# Reviewing a minibinder for a LysR family transcriptional regulator

The surface this binder covers is a largely helical patch, where aromatic and other uncharged side chains lie among arginines and lysines, together with part of the target's N-terminal stretch. The target is a LysR family transcriptional regulator from the Terrabacteria group, possibly a single domain of it. The binder has 79 residues, mostly in strands and loops. All structures and binding outcomes here are computed, and none has been checked by experiment.

Target sequence: MTRGWPRRYAHVRRTVLAPGVPREGQVETTSETRSTGASRDDRREARASRKLSPRSKVWVEQEGKVVLSGWRVALLEAVEETGSLTRAAEKLGVPYRTAWYKLKEIESRLGVRLVASQSGGAAGGGSCLTPEGRRLVEGFHRVTAGLAEVVDQRFRAEFGDWLG

Starting binder: MILELRIKVGDDEVEVEFDRRDPDEDQQRPHKVKTDKGREVEVFYDSEDNYVHVVYVATNKLYVVPLEDFEVDAEWVDL

Backbone model:
């Protein structure tokens, strides 16, 4: 990993959240603390509350570092679908070098190869998932299957009288 | 939160702003901007690892900077 560059500086500002949108906290590398600042003003927000829509994300860490997430799995899926890391990067809207870096980082953290070159028989050249890569994608989908529906169902059960 | 970054890479400097208020967004979209020396870069904030990627368009060279390597001047603005 190449990162030993001169120090930079940043200006971090917190800004106003739109009503009904949860805030994100300052601690970007810890994923558990969500802002709850958008508590509803029941009288006014309930009348203007057009769409309360619970959301959820799942990721997997190894020693505090992300190794799997929806985004990382989407990258792998895009490689399988397009046959090309370049096209996968385009599909995800990121620079090729960023997609390449993140792929190599996943492989390094897991200690396995997830993408192989030139496995495509008929086409010659290109990229596809290894068996391990397919296993990882399919397994992540099985792990996360149905969780969004559970969150939605529990949210409606808990707050259904607020939704009117 | 808005993350305003001033990034120095060699003799280049670029300023970018990332809007981190949407908790559903796994990654920010890359900003395609020019450095103060006129070089085109794509700047991507990787919120999963808290890295900033700077990719020079002409050379395809990648620089990865952990956000903790930035000096932070934080301000909170109330509603």
């Amino acid at each position: 990993m190449t990162r030993g560059w001169p120090r930079r500086y940043a200006h971090v500002r917190r800004t106003v959240l739109a009503p009904g949108v949860p805030r994100e906290g300052q601690v970007e590398t810890t994923s558990e603390t969500r802002s709850t600042g958008a508590s509803r003003d029941d009288r006014r927000e309930a009348r203007a509350s057009r769409k309360l829509s619970p959301r959820s994300k799942v990721w997997v860490e190894q020693e505090g570092k992300v190794v799997l997430s929806g985004w990382r799995v989407a990258l792998l899926e895009a490689v399988e679908e397009t046959g090309s890391l370049t096209r996968a990067a385009e599909k995800l809207g990121v620079p090729y070098r960023t997609a390449w870096y993140k792929l190599k980082e996943i492989e390094s953290r897991l200690g396995v190869r997830l993408v192989a070159s030139q496995s495509g028989g008929a086409a010659g050249g290109g990229s596809c998932l290894t068996p391990e890569g397919r296993r990882l994608v399919e397994g992540f989908h099985r792990v996360t299957a149905g969780l969004a529906e559970v969150v939605d169902q529990r949210f409606r059960a808990e707050f259904g009288d607020w939704l009117g | 939160m808005i993350l305003e970054l001033r990034i120095k890479v060699g003799d280049d400097e670029v300023e970018v702003e990332f809007d981190r208020r949407d908790p559903d967004e796994d990654q920010q979209r890359p900003h395609k901007v020019k450095t103060d020396k006129g070089r085109e870069v794509e700047v991507f904030y990787d919120s999963e690892d808290n890295y900033v990627h700077v990719v020079y368009v002409a050379t395809n060279k990648l620089y990865v900077v952990p956000l903790e390597d930035f000096e932070v001047d934080a301000e909170w603005v109330d509603l």

At the start, binder strands 4 to 6 lie against the target's Val94, Pro95, Arg97, Thr98 and Tyr101. Beside them, the binder's Asp46, Glu48 and Asp49 form salt bridges with the target's Arg72, Lys102 and Arg109. Each round edits the best design so far and is compared with it. Edits come in groups and the pose usually shifts, so any explanation is an inference.

## The strand 5 contact and the N-terminal edge

Round 1 makes Y45L/Y51R, and the design is predicted to bind more tightly. On strand 5, binder Tyr51 rests against target Tyr101, whereas Arg51 forms a salt bridge with target Glu105, despite lying near the like-charged Arg109. Position 45 has no lasting contact before or after, so the new charge pair is the likelier cause. Both edits are carried forward.

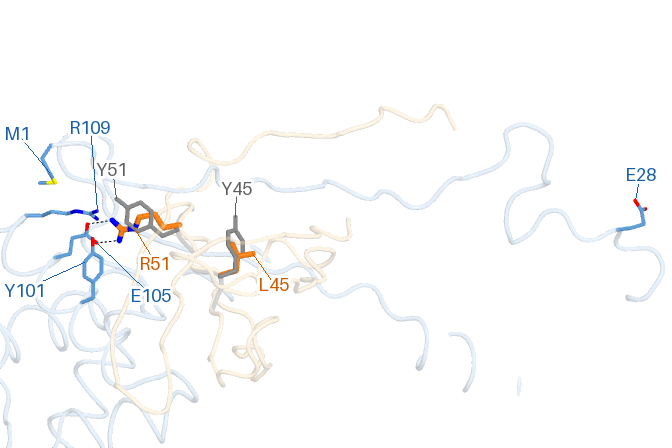
Y45L/Y51R with target Tyr101, Glu105 and Arg109, showing old side chains in gray, new ones in orange and target residues in blue. Dashes in these pictures mark polar contacts in a single prediction; a bond that most other predictions lack is treated as absent in the text.

With E17A/E42Q/E71R in round 2, predicted binding is about the same, and the edits are left behind. Binder position 17 hardly meets the target, and Gln42 sits on target Pro95 as Glu42 does. On strand 7, binder Glu71 makes backbone hydrogen bonds with target Arg8 and Ala10, while Arg71 only grazes His11. That pairing appears dispensable.

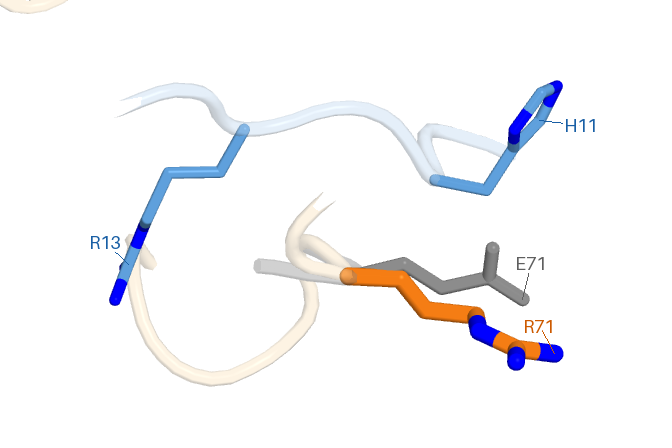
E71R near target His11 and Arg13, with the old binder laid onto the new pose.

Round 3, L62R/E71R, is predicted to bind far more weakly and is rejected. The variant has no reliable pose from which to read contacts. Since E71R is tolerated in round 2, suspicion falls on L62R, which replaces a leucine lying against target Arg97 and Tyr101 with a positive charge that Arg97 could repel.

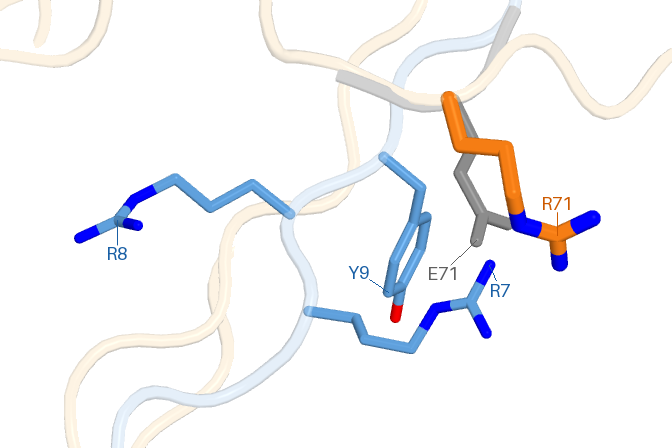
E71R near target Arg7, Arg8 and Tyr9, with the variant laid onto the earlier design's pose.

## The acidic loop and its neighbors

Round 4 brings D49E/F70V and a design predicted to bind more tightly. In the binder's acidic loop, Asp49 pairs with target Arg72, Lys102 and Arg109, and the longer Glu49 keeps only the arginines. Binder Val70 gives up the contacts Phe70 makes with target Arg8, Tyr9 and Ala10. The contacts do not readily explain the gain, though glutamate's reach may suit the arginines. This becomes the best design so far.

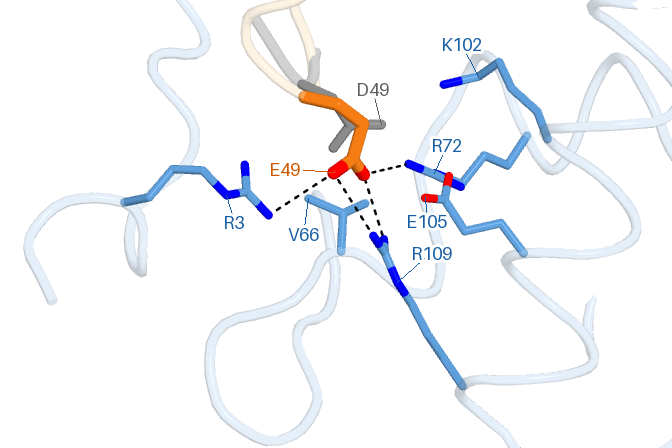
D49E among target Arg72, Lys102, Glu105 and Arg109, with the old binder laid onto the new pose.

For D26G/E49D in round 5, the prediction is weaker binding, so neither is kept. Glycine removes the salt bridge from binder Asp26, on helix 1, to target Lys57. Asp49 regains Lys102, but that extra pairing does not rescue the design. Either edit could be responsible.

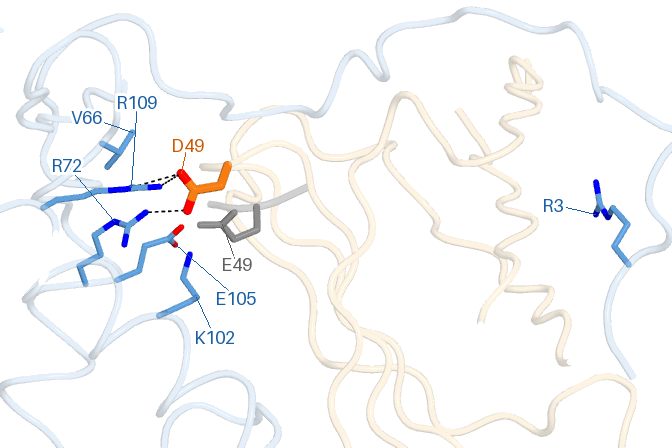
E49D with target Arg72, Lys102, Glu105 and Arg109.

Round 6 tries D46E/A74S, which is predicted to bind much more weakly and is dropped. On strand 4, binder Glu46 preserves the packing and salt bridge of Asp46 with target Lys102, but its longer side chain brings a negative charge near target Glu105. That repulsion is a plausible cost, since binder Ser74 adds only a faint touch on target Arg13.

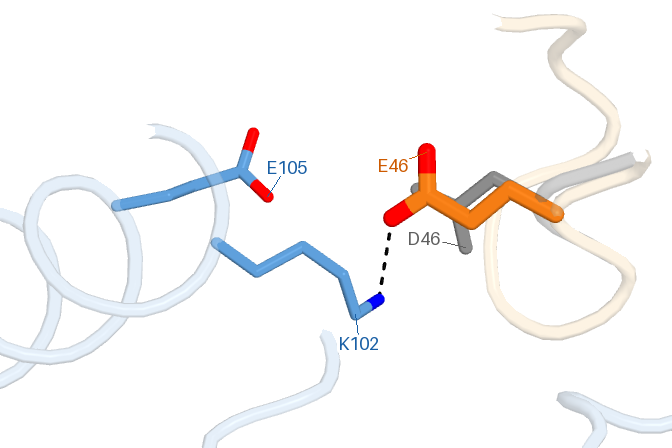
D46E beside target Lys102 and Glu105, with the old binder laid onto the new pose.

Q27R/P30L/R51K, in round 7, is predicted to bind more weakly and is also set aside. Binder Arg27 loses the contact Gln27 has with target Trp71. Where binder Pro30 covers target Gly93, Val94 and Pro95, leucine meets only Pro95. Lys51 retains the Glu105 salt bridge and hydrogen-bonds to Tyr101 instead of packing against it. Poorer packing at any of these sites could account for the result.

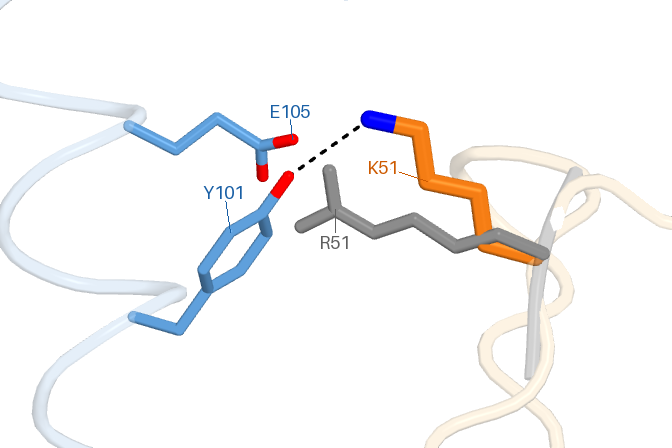
R51K with target Tyr101 and Glu105, with the old binder laid onto the new pose.

In round 8, M1E/S47Y/R51F is predicted to bind far more weakly and goes no further. No trustworthy pose emerges. Binder Met1 and Ser47 have no stable contacts to lose, while phenylalanine at 51 cannot form a salt bridge with target Glu105. Losing that bridge may matter, although a bulky Tyr47 could also disturb the loop.

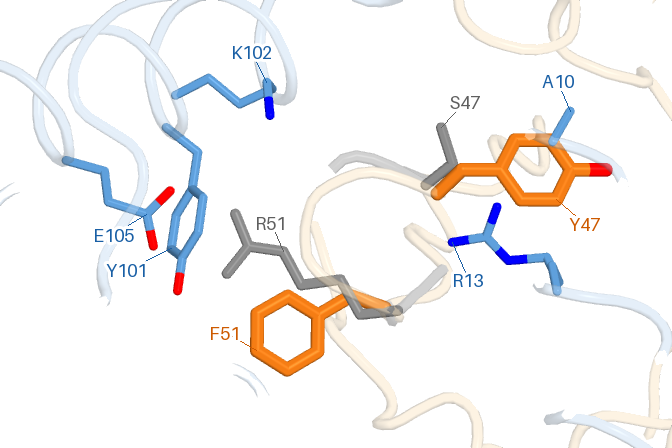
S47Y and R51F near target Tyr101, Lys102 and Glu105, with the variant laid onto the earlier design's pose.

Round 9 combines E25R/S47D/E48Q, and predicted binding is again much weaker. Binder positions 25 and 47 stay clear of the target. Binder Glu48 hydrogen-bonds to target Ser69 and bridges Arg72 and Lys102, whereas neutral Gln48 manages a hydrogen bond to Arg72 and contact with Val66. This basic cluster probably needs the charge at 48, and the edits are discarded.

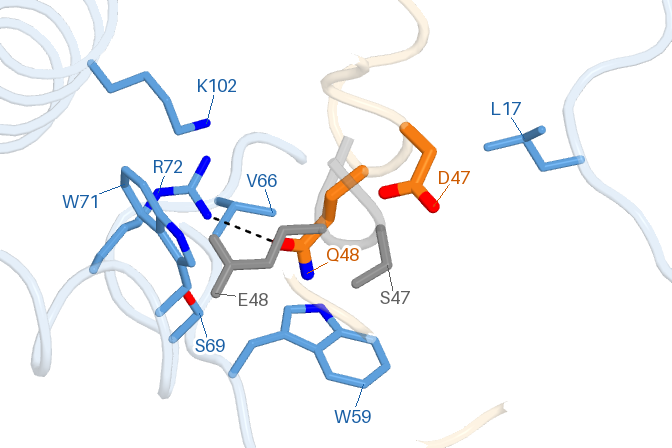
S47D and E48Q near target Val66, Ser69, Arg72 and Lys102.

## The Gly93 loop and the adjoining helix

The P30T/N50D/L62M design of round 10 is predicted to bind more tightly. On strand 3, binder Thr30 stays against target Pro95 and hydrogen-bonds to the backbone of Gly93, which proline has no donor to do. Binder Met62 keeps leucine's contacts with target Arg97 and Tyr101, and position 50 remains out of contact. Binder Asp24 also gains a salt bridge to target Lys57. The new hydrogen bond may contribute, but it is not tested alone. All three edits join the best design so far.

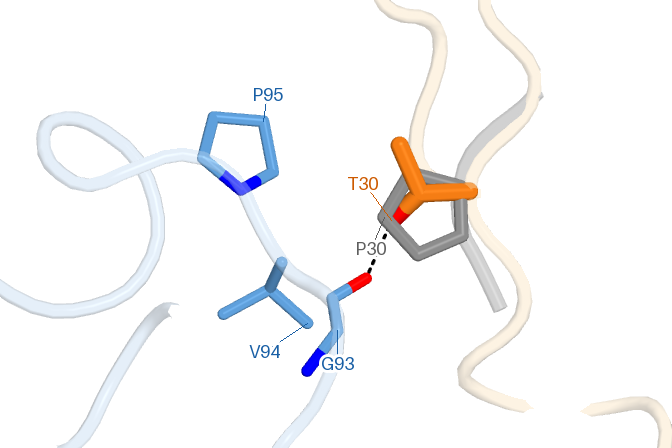
P30T against target Gly93, Val94 and Pro95, with the old binder laid onto the new pose.

Round 11, D46E/R51K/D73E, is predicted to bind far more weakly and is not adopted. Every edit conserves charge, yet the model finds no dependable pose. Binder Asp73 only skims target His11 and Val12, so the more likely causes are at 46 and 51, where side-chain length and shape may govern the fit around target Lys102 and Glu105.

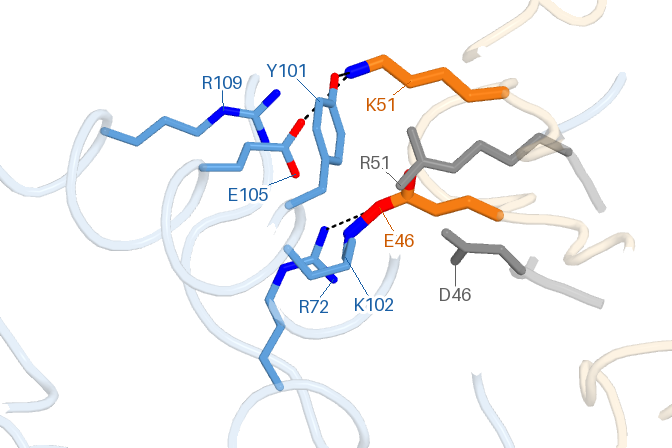
D46E and R51K near target Tyr101, Lys102 and Glu105.

F44Y/N60D in round 12 leaves predicted binding essentially unchanged and is not taken up. On strand 4, binder Tyr44 keeps phenylalanine's contacts with target Val94, Thr98 and Lys102 but loses Trp71. Binder Asp60 adds a salt bridge and a backbone hydrogen bond with target Arg97, while Asp24 loses Lys57. These gains and losses may cancel.

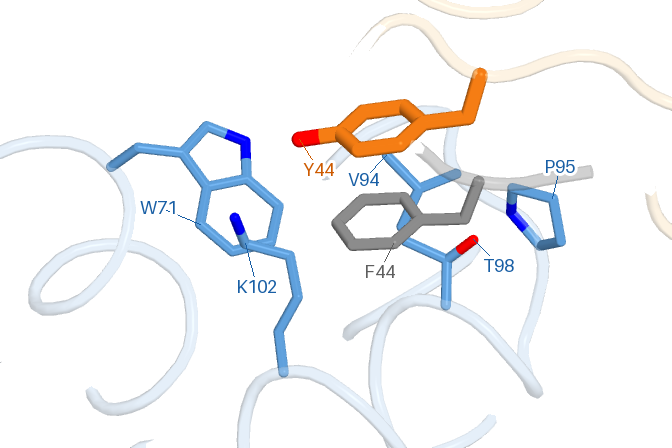
F44Y among target Trp71, Val94, Thr98 and Lys102.

Much weaker binding is predicted for round 13, R6I/T30V/E49D, and the best design so far stands. Binder Ile6 loses arginine's contact with target Trp5. Val30 resembles threonine in shape but lacks its hydroxyl, and it touches target Val94 without the Gly93 hydrogen bond. Asp49 again picks up Lys102 in a design that fares worse, consistent with a preference for glutamate.

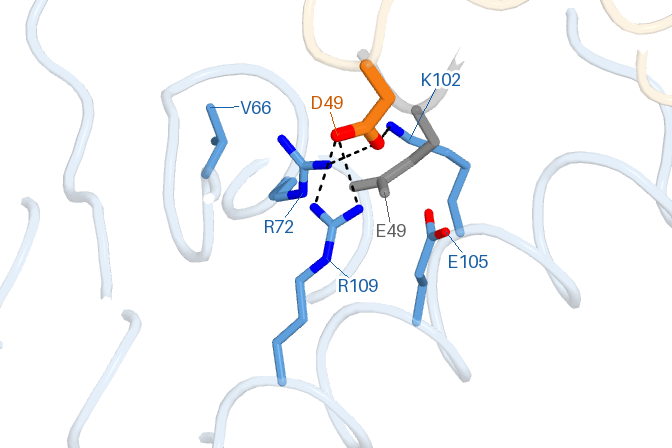
E49D with target Arg72, Lys102 and Arg109.

Round 14 makes E25P/F44V, with no appreciable change in predicted binding, and neither edit is retained. Binder position 25 remains away from the target. The small Val44 touches only target Pro95, surrendering the ring's contacts with Trp71, Val94, Thr98 and Lys102. An aromatic residue therefore seems optional here, however well it appears to fit.

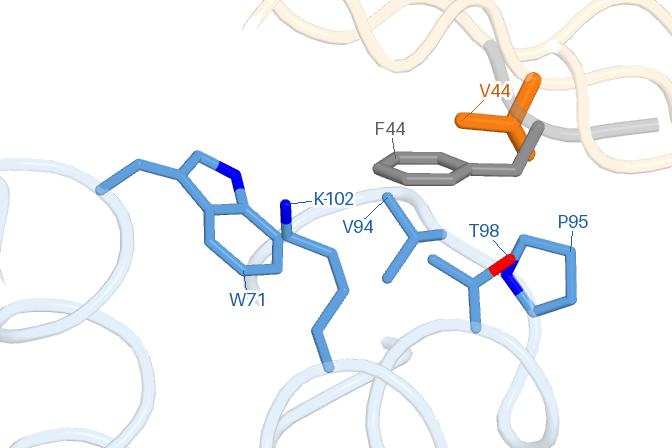
F44V near target Trp71, Val94, Pro95 and Thr98.

With F44L/R51Y, round 15 is predicted to bind much more weakly and is rejected. Binder Leu44 merely brushes target Thr98. Binder Tyr51 lies against target Tyr101 and offers Glu105 a hydrogen bond in place of a salt bridge, while binder Glu48 loses its bridge to Lys102. Because valine is tolerated at 44, the loss of Arg51 is the stronger suspect.

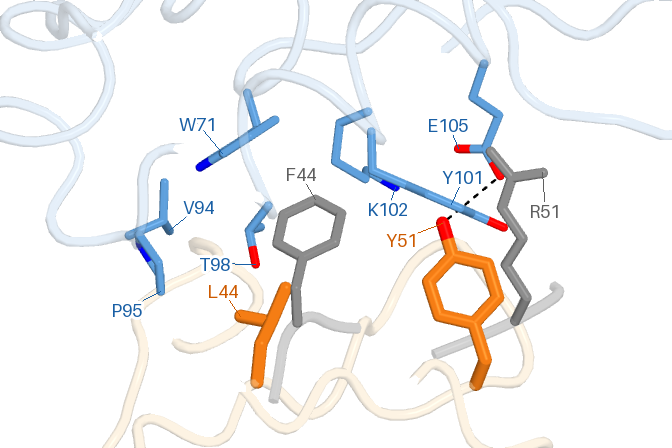
F44L and R51Y near target Thr98, Tyr101, Lys102 and Glu105.

## The helix facing Lys57

Round 16, D26G/Q27E, is predicted to bind about as tightly as the best design so far, which stays in place. Binder Asp26 no longer has a lasting contact in this pose, so glycine removes no pairing, unlike in round 5. Binder Glu27 turns a glancing contact with target Lys57 into a salt bridge, without evident benefit.

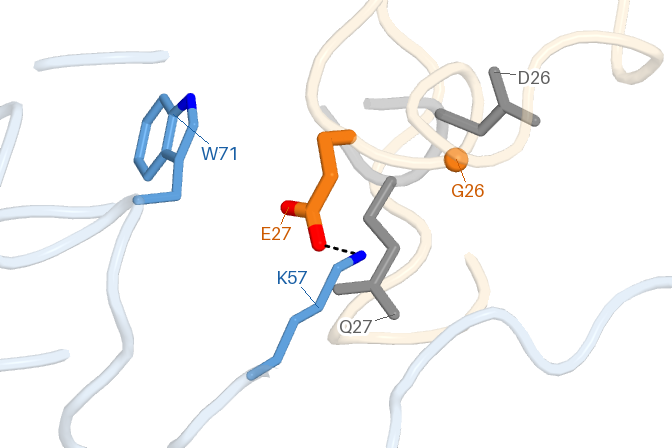
D26G and Q27E near target Lys57 and Trp71.

## What this target wants

The best design overall carries P30T/Y45L/D49E/N50D/Y51R/L62M/F70V, from rounds 1, 4 and 10. It is predicted to bind far more tightly than the start, with a confidently modelled interface.

Final binder: MILELRIKVGDDEVEVEFDRRDPDEDQQRTHKVKTDKGREVEVFLDSEEDRVHVVYVATNKMYVVPLEDVEVDAEWVDL

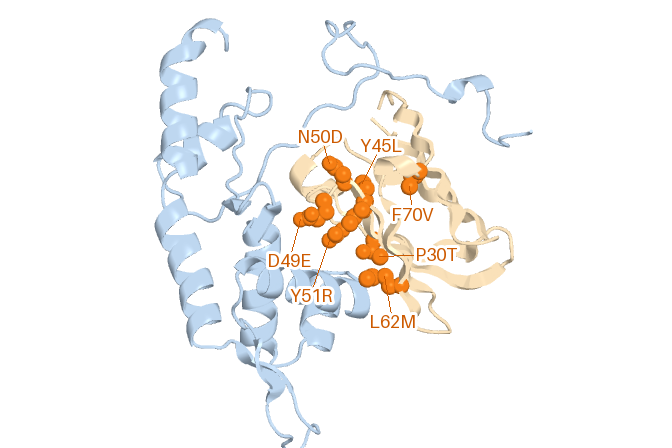
The final complex, with the target in pale blue, the binder in pale orange and side chains that differ from the start as orange spheres.

The predictions favor a precisely placed set of charges, though no edit is tested alone. Binder Asp46 meets target Lys102, Glu48 meets Arg72 and Lys102, and Glu49 meets Arg72 and Arg109. Arginine at binder position 51 both pairs with target Glu105 and lies against Tyr101.

Next to these charges, the predictions favor a small hydrogen-bond donor, threonine, at binder position 30 for the target's Gly93 backbone, and methionine or leucine at 62 against Arg97 and Tyr101. Binder His53, Val55 and Val64 complete this face and Asp24 bridges target Arg55 and Lys57, but none of them is varied. Binder position 44 accepts phenylalanine, tyrosine or valine, and contacts from 70 and 71 to the target's N-terminal stretch appear expendable.

The predictions argue against lengthening Asp46, neutralizing Glu48, shortening Glu49, putting arginine at 62, or replacing Arg51, even with lysine. Extra salt bridges at 27 and 60 bring no clear predicted gain, so the placement of a charge appears to count for more than the number of pairings.